Client: The site on this Tfx-family DNA-binding protein from Archaeoglobaceae has lysines and arginines right beside an oily stretch of helix. How does a small binder satisfy both?

The target: MKVVDSLLTERQLEVYLRRLRGEKLEEIARDLGTTKSNISAIEKKAKRKIELAYNTVRLVEQLVDAQIVSIPPGIDLYEIPGIIYRKGDEMGIKIRYSGPELIKLLVERCGHKLRNREVTRQITVGIKENGEISLF

The starting 86-residue minibinder: SETLAEMLLEELNEQFEKYVAEHAGGENAEVLAQAEPYFDFYFGDDDNEEFEFDDEMEEAFDAILDEVEEGGLDALADRLVALKAQ

Computed backbone of the complex, before any changes:
Amino acid sequence: MKVVDSLLTERQLEVYLRRLRGEKLEEIARDLGTTKSNISAIEKKAKRKIELAYNTVRLVEQLVDAQIVSIPPGIDLYEIPGIIYRKGDEMGIKIRYSGPELIKLLVERCGHKLRNREVTRQITVGIKENGEISLF
Amino acid sequence: SETLAEMLLEELNEQFEKYVAEHAGGENAEVLAQAEPYFDFYFGDDDNEEFEFDDEMEEAFDAILDEVEEGGLDALADRLVALKAQ
Repeated sequence: MKVVDSLLTERQLEVYLRRLRGEKLEEIARDLGTTKSNISAIEKKAKRKIELAYNTVRLVEQLVDAQIVSIPPGIDLYEIPGIIYRKGDEMGIKIRYSGPELIKLLVERCGHKLRNREVTRQITVGIKENGEISLF
Repeated sequence: SETLAEMLLEELNEQFEKYVAEHAGGENAEVLAQAEPYFDFYFGDDDNEEFEFDDEMEEAFDAILDEVEEGGLDALADRLVALKAQ
């Protein structure tokens, strides 16, 4: 049974919380009438879902009150900082990062959307009023 | 109205179907034939009392899930951006 408006089931939440409290897999397995292997799998499932949920909330928070710039496929990686700075100038916002810092962030966070310096899938840039940048 | 969790699950399902279609008939056909039960194990409502995937198959499925989750978050971001522009 799922916890209301959650990715987790009641069993997944119970196992996760008991493990956080330091209970051993064997102890939980005995109490729930199952195997140590099954409890380990449930814990792994719960951890994976929790990390995904955290990333989802982070995504939403990064989009709130941001101006969006979409970088289409085919753009050269080293052209992207100029695009961001031009948008910042239009908004009257001082971008908090240098060009080299933006390149580093693009490679670190959007490397799966890059091939040999070329954008292969749309990169979304969020520009906050304080000059913070989010990359998706 | 959809909740954020519902939107995420829709994108994950879409990405999983795309992954399977893109890799159909490839070198991972055996792994892909069993990928749907593994996907359902992680995102379904039924906690299976037994987990019987061997270590090698589980590692392959985890790699698939990594790609599906990454793509799902990307698609969710695009969807949220589109809603924000309205």

Consultant: At the start, the binder's first and third helices lay leucines against target L52, T56, L59 and L63. Acids on its third helix meet target K44 and R48, while its second helix and the following loop lie near K45. All structures and outcomes here are computed, judged from how a model rates the interface, and none is measured.

Client: What does the candidate with binder changes Y42W and D66K do?

Consultant: It is a poorer predicted binder than the start. On the second helix, W42 adds target K44 to tyrosine's contacts with K45 and R48, but drops a backbone hydrogen bond to K49. K66 replaces a salt bridge to R48 with a like charge. Either change could be responsible.

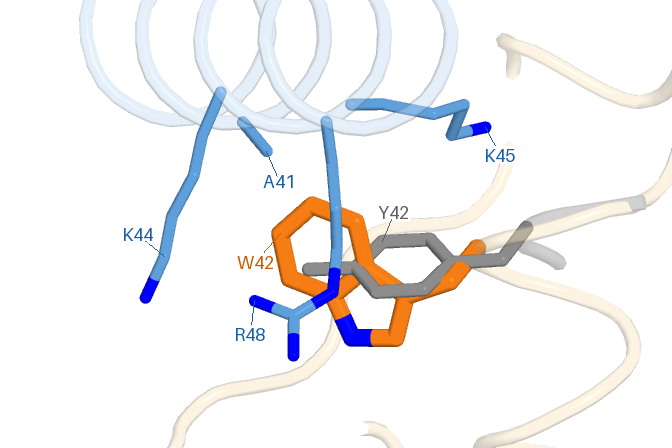
Y42W beside target A41, K44, K45 and R48, with the old side chain gray, the new one orange and target residues blue. Throughout, dashed lines are the polar contacts of just the one model drawn; the description keeps to bonds found in a majority of the models.

Client: And D66M alone?

Consultant: By the model, it is less likely to bind. Methionine only grazes target R48, and binder D74 also loses its salt bridge to R121. No positive charge is introduced, so losing the acid appears costly in itself.

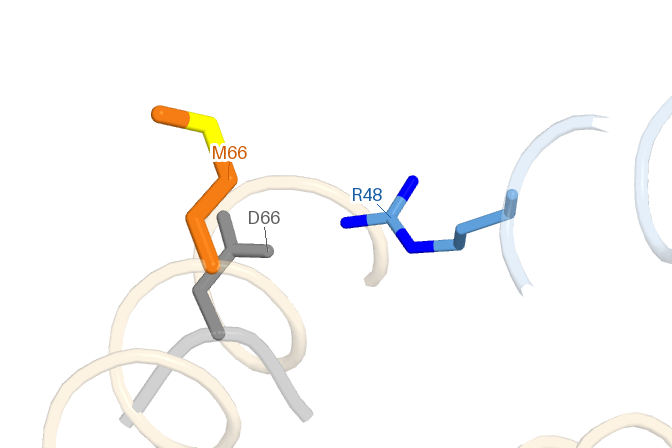
D66M with target R48.

Client: What about E58T, earlier in that third helix?

Consultant: The prediction hardly moves, and the start remains the incumbent. Threonine gives up the salt bridge to target K44, which seems dispensable, perhaps because binder D62 also pairs with that lysine.

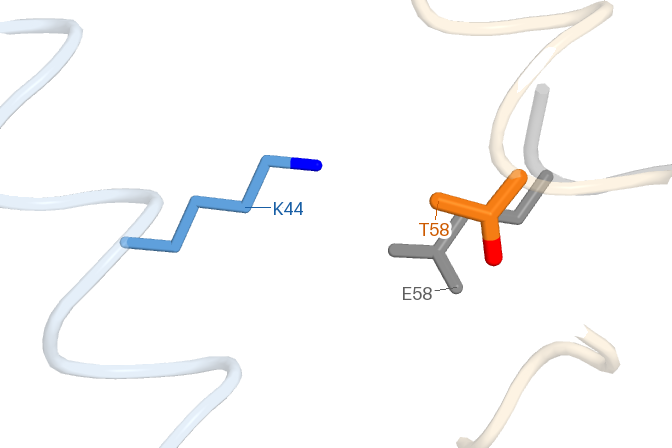
E58T with target K44.

Client: How does Y42M fare?

Consultant: It is a better predicted binder and becomes the incumbent. Methionine lies along target K44 as well as K45 and R48, and binder Y38 gains a hydrogen bond to K44. Lysine and arginine have greasy stems beneath their charges, which a flexible side chain may follow more easily than a ring.

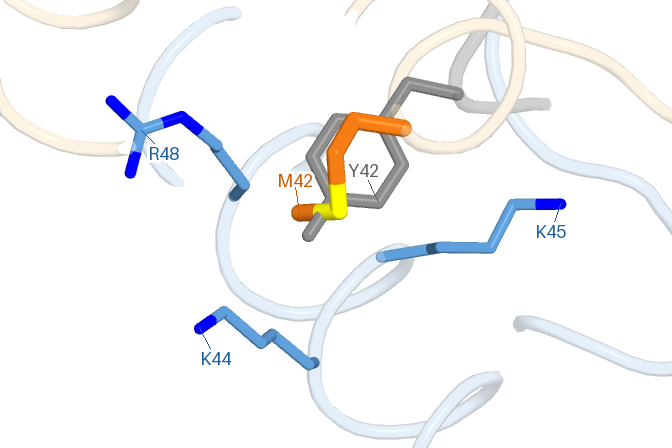
Y42M among target K44, K45 and R48.

Client: Suppose we add L9T in the first helix and E50V in the loop.

Consultant: That candidate is about as likely to bind, by the model, so neither is kept. T9 lets go of target L7. V50 still touches N38 but loses glutamate's hydrogen bonds to it and T35. These contacts look expendable, unless the effects cancel.

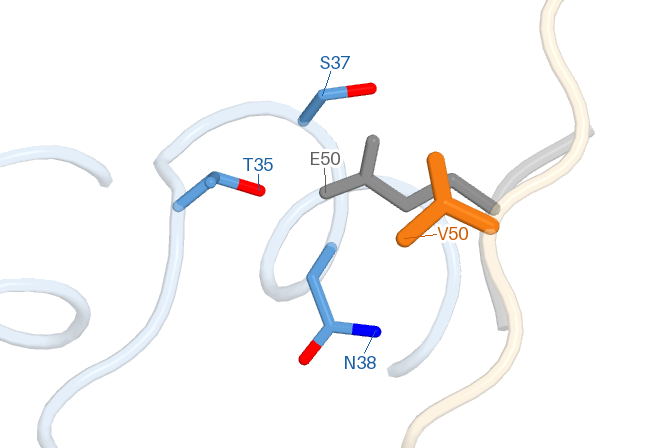
E50V with target T35, S37 and N38.

Client: What about E52L in the loop with D74T in the third helix?

Consultant: The result is a poorer predicted binder. Binder position 52 has little target contact either way, whereas T74 loses aspartate's hydrogen bond to target H112. That makes D74T the likelier cause, though the pair is not separated.

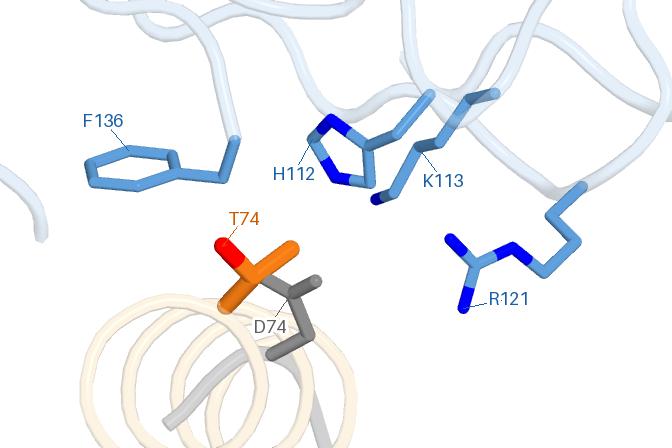
D74T near target H112, K113, R121 and F136.

Client: And M7Q together with M42Y?

Consultant: This candidate is less likely to bind, by the model. Binder position 7 has no lasting target contact in either form. Restoring tyrosine loses the packing on target K44, along with Y38's hydrogen bond to it, consistent with the earlier preference for methionine.

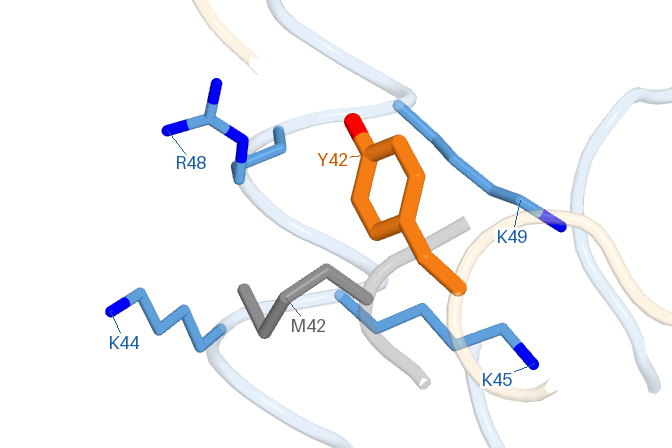
M42Y with target K44, K45, R48 and K49.

Client: What does E49P do in the loop?

Consultant: It makes no real difference to the prediction and is not kept. Proline only brushes target N38, where glutamate makes a backbone hydrogen bond, so that bond seems to matter little.

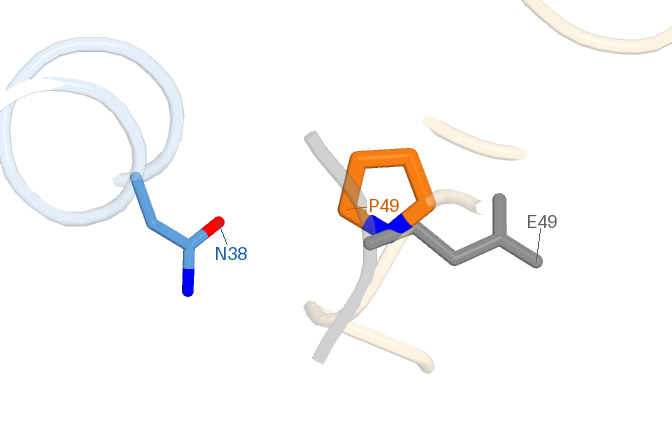
E49P with target N38.

Client: How about E70T and D78Q, both on the third helix?

Consultant: Predicted binding stays about level, and the incumbent stands. T70 loses contact with target H112, while the longer Q78 reaches Q122 and T124 with hydrogen bonds. A loss may offset a gain, or both may be minor.

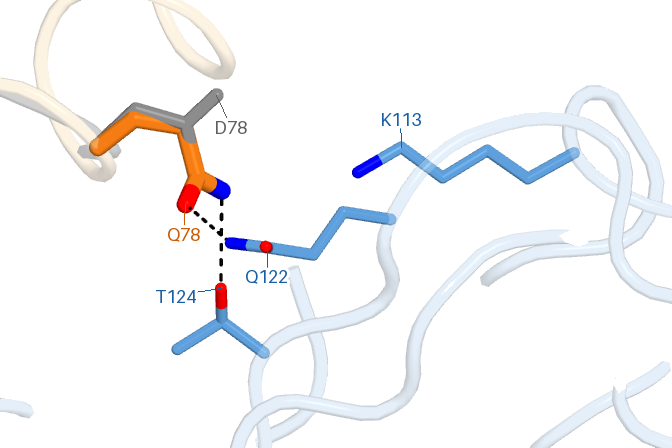
D78Q near target K113, Q122 and T124.

Client: And Y38D with E50H?

Consultant: Together they give a poorer predicted binder. D38, on the second helix, no longer bonds to target K44: even a complementary charge needs reach. H50 leaves T35, S37 and N38 for I42 and K45, and binder F41 loses contacts too. Valine's earlier tolerance at 50 points toward Y38D, without settling it.

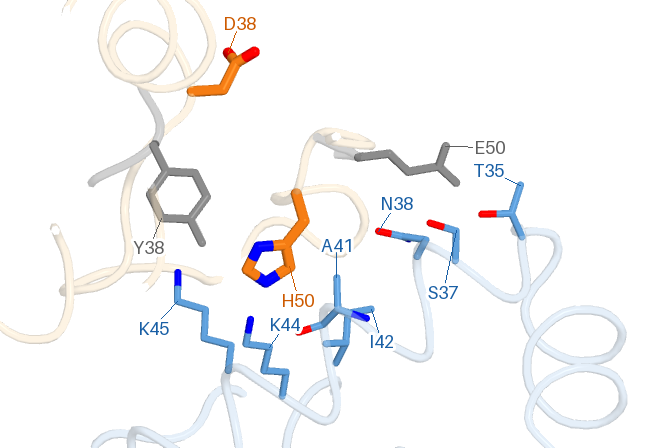
E50H and Y38D with target T35, S37, N38, A41, I42, K44 and K45.

Client: What happens with E50D and L73Y?

Consultant: By the model, binding becomes less likely. D50 keeps glutamate's hydrogen bonds to target T35 and N38. Y73, on the third helix, gains one to N55 but loses leucine's packing on T56. The ring may be too bulky here, although E50D could contribute.

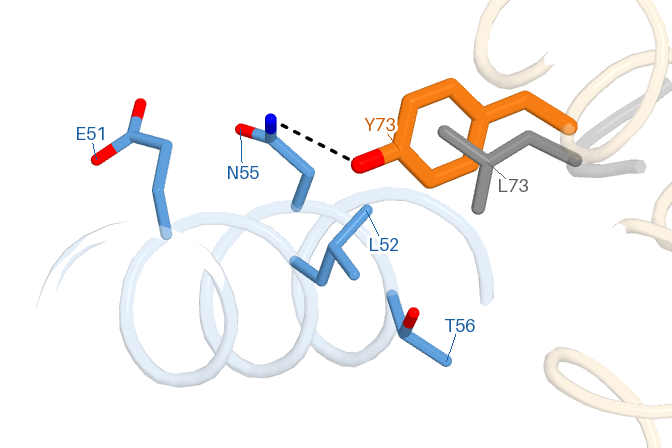
L73Y near target E51, L52, N55 and T56.

Client: What if E49P comes with E70R?

Consultant: That candidate is a better predicted binder, and both changes enter the incumbent. P49 again only brushes target N38, and R70 rests on H112 as glutamate does. Since E49P alone is neutral, the gain probably comes from arginine or the pairing. The contacts do not show why.

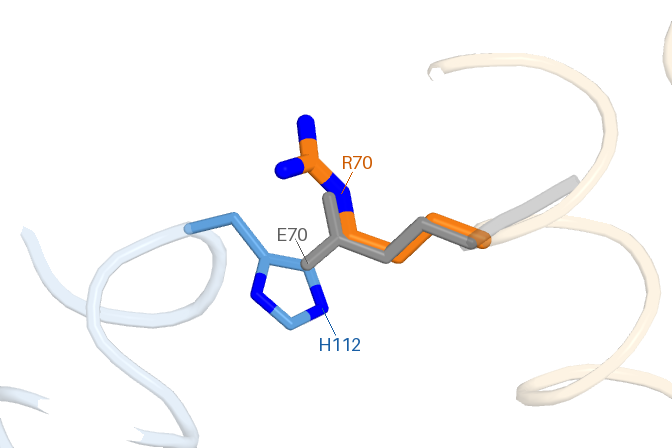
E70R with target H112.

Client: Then how do M42F and R70H compare?

Consultant: The pair is less likely to bind, by the model. F42 touches target K44, K45 and R48 just as methionine does, while the shorter H70 comes away from H112. Either that loss or the ring's rigidity could explain it.

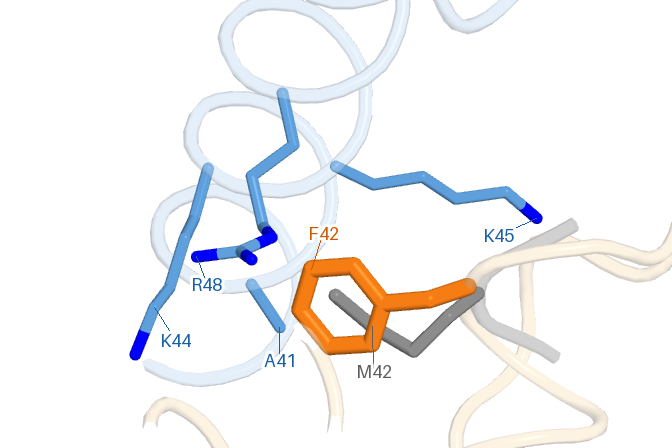
M42F with target A41, K44, K45 and R48.

Client: And L12A in the first helix, with L73E?

Consultant: They make a poorer predicted binder. A12 loses a marginal contact with target L52, and E73 gives up leucine's packing on L52, N55 and T56. A carboxylate plausibly suits that largely nonpolar patch badly, though L12A may also weaken the binder's fold.

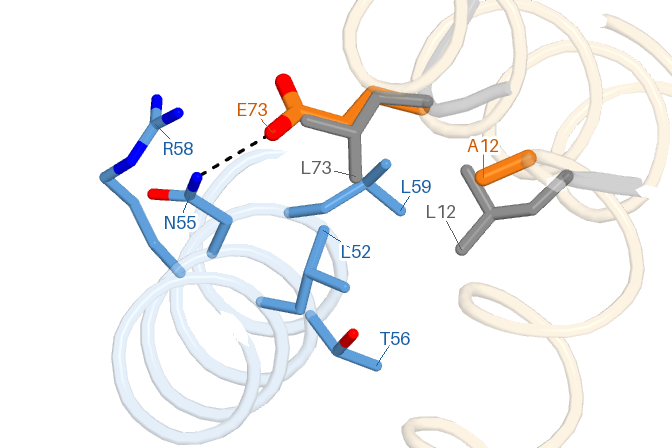
L73E and L12A near target L52, N55, T56, R58 and L59.

Client: What about D66A and R70M?

Consultant: The model rates this candidate less likely to bind. M70 stays against target H112, but A66 cannot form the salt bridge to R48. That matches the other replacements of D66, although R70M may share the cost.

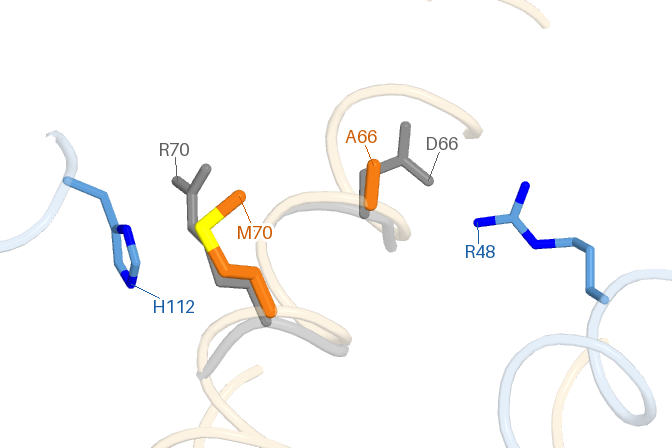
R70M and D66A with target R48 and H112.

Client: How do G71D and G72A fare in the third helix?

Consultant: They yield a better predicted binder, which becomes the incumbent. D71 forms a salt bridge to target R121 where glycine has no stable contact. A72 stays off the target, but replacing glycine generally steadies a helix. Either effect, or both, could account for the gain.

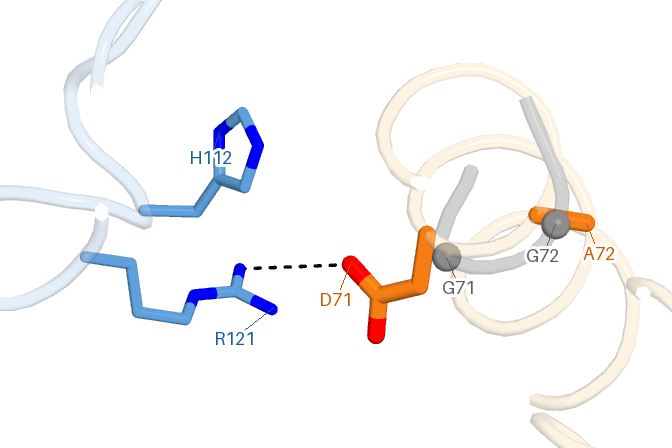
G71D and G72A near target H112 and R121.

Client: What does M42L do?

Consultant: It is a poorer predicted binder. Leucine keeps target K45 and R48 and adds a backbone hydrogen bond to K49, but misses K44, and binder Y38 loses its bond to K44. Hydrophobicity alone seems insufficient; methionine's unbranched length probably matters.

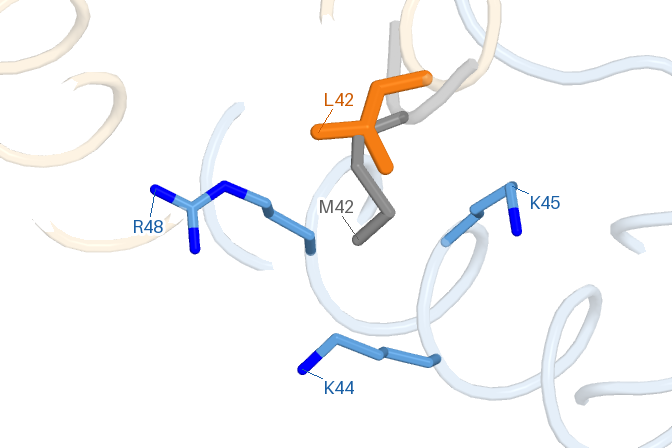
M42L with target K44, K45 and R48.

Client: And D45K in the loop, with D62G in the third helix?

Consultant: Binding is less likely, by the model. Binder K45 trades contacts with target T9 and Q12 for a hydrogen bond to the S6 backbone. G62 loses salt bridges to K44 and R48 and may loosen the helix. Both changes remove negative charge near a basic surface, so neither can be singled out.

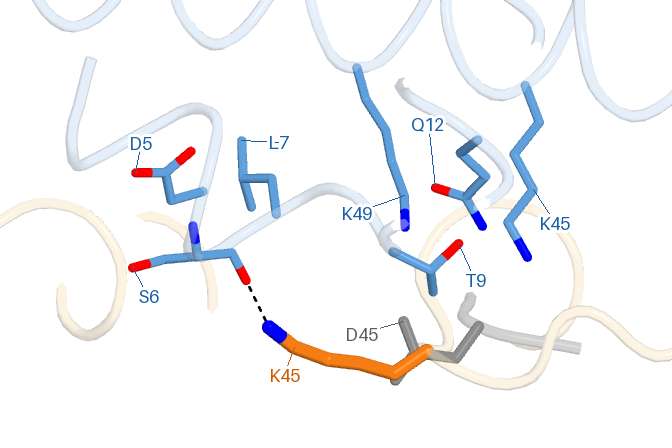
D45K near target D5, S6, L7, T9, Q12, K45 and K49.

Client: What about L8E in the first helix?

Consultant: That makes a poorer predicted binder. Glutamate still touches target L52 and T56 and even hydrogen-bonds to T56, but nearby binder F43 loses its packing on R48 and L52. The new bond probably cannot repay putting a charge among oily side chains.

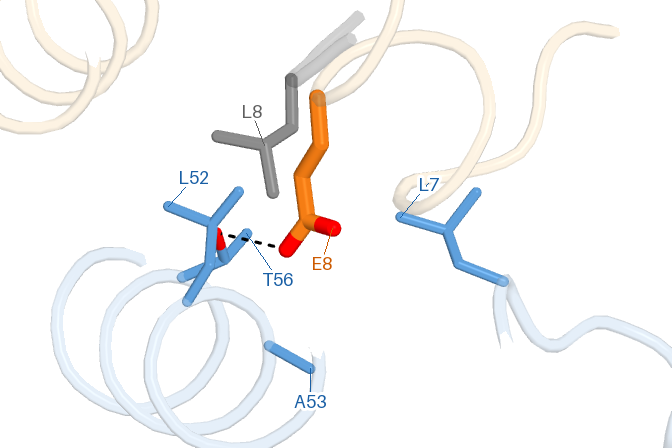
L8E near target L7, L52, A53 and T56.

Client: Which design comes out best overall?

Consultant: The incumbent carrying Y42M, E49P, E70R, G71D and G72A. It is a far better predicted binder than the start, and its modelled interface is confident.

Its sequence: SETLAEMLLEELNEQFEKYVAEHAGGENAEVLAQAEPYFDFMFGDDDNPEFEFDDEMEEAFDAILDEVERDALDALADRLVALKAQ

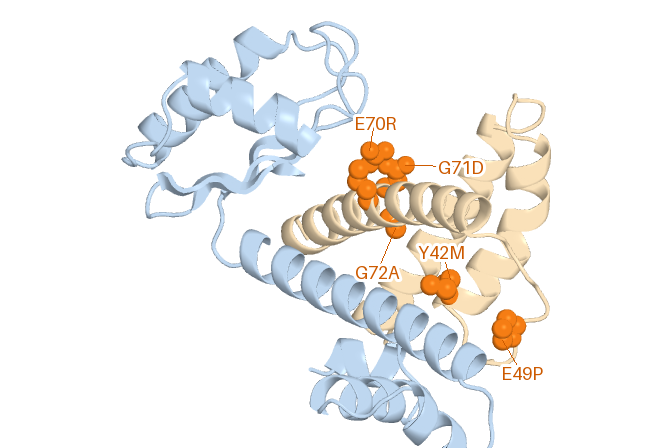
The final complex, with the target pale blue, the binder pale orange and side chains that differ from the start as orange spheres.

Client: So what does this target want from a binder?

Consultant: The predictions favor a nonpolar core flanked by well-placed acids. Binder L8 and L73 cover target L52 and T56, with L76, A77, L80 and V81 continuing over L59 and L63, though those last positions go untested. Flexible M42 suits the stems of K44, K45 and R48, with Y38 bonding to K44.

Among the acids, D66 against R48 has the clearest support. D62 beside it, D71 at R121 and D74 at H112 and K113 are favored only through paired changes, as are R70 and the helix-friendly A72. Positions 49 and 58 look permissive.

The predictions argue against removing the acids around R48, against leucine or tyrosine at 42, and against charge at 8 or, less certainly, charge or bulk at 73. On this site, an extra hydrogen bond seems poor compensation for disturbed nonpolar packing.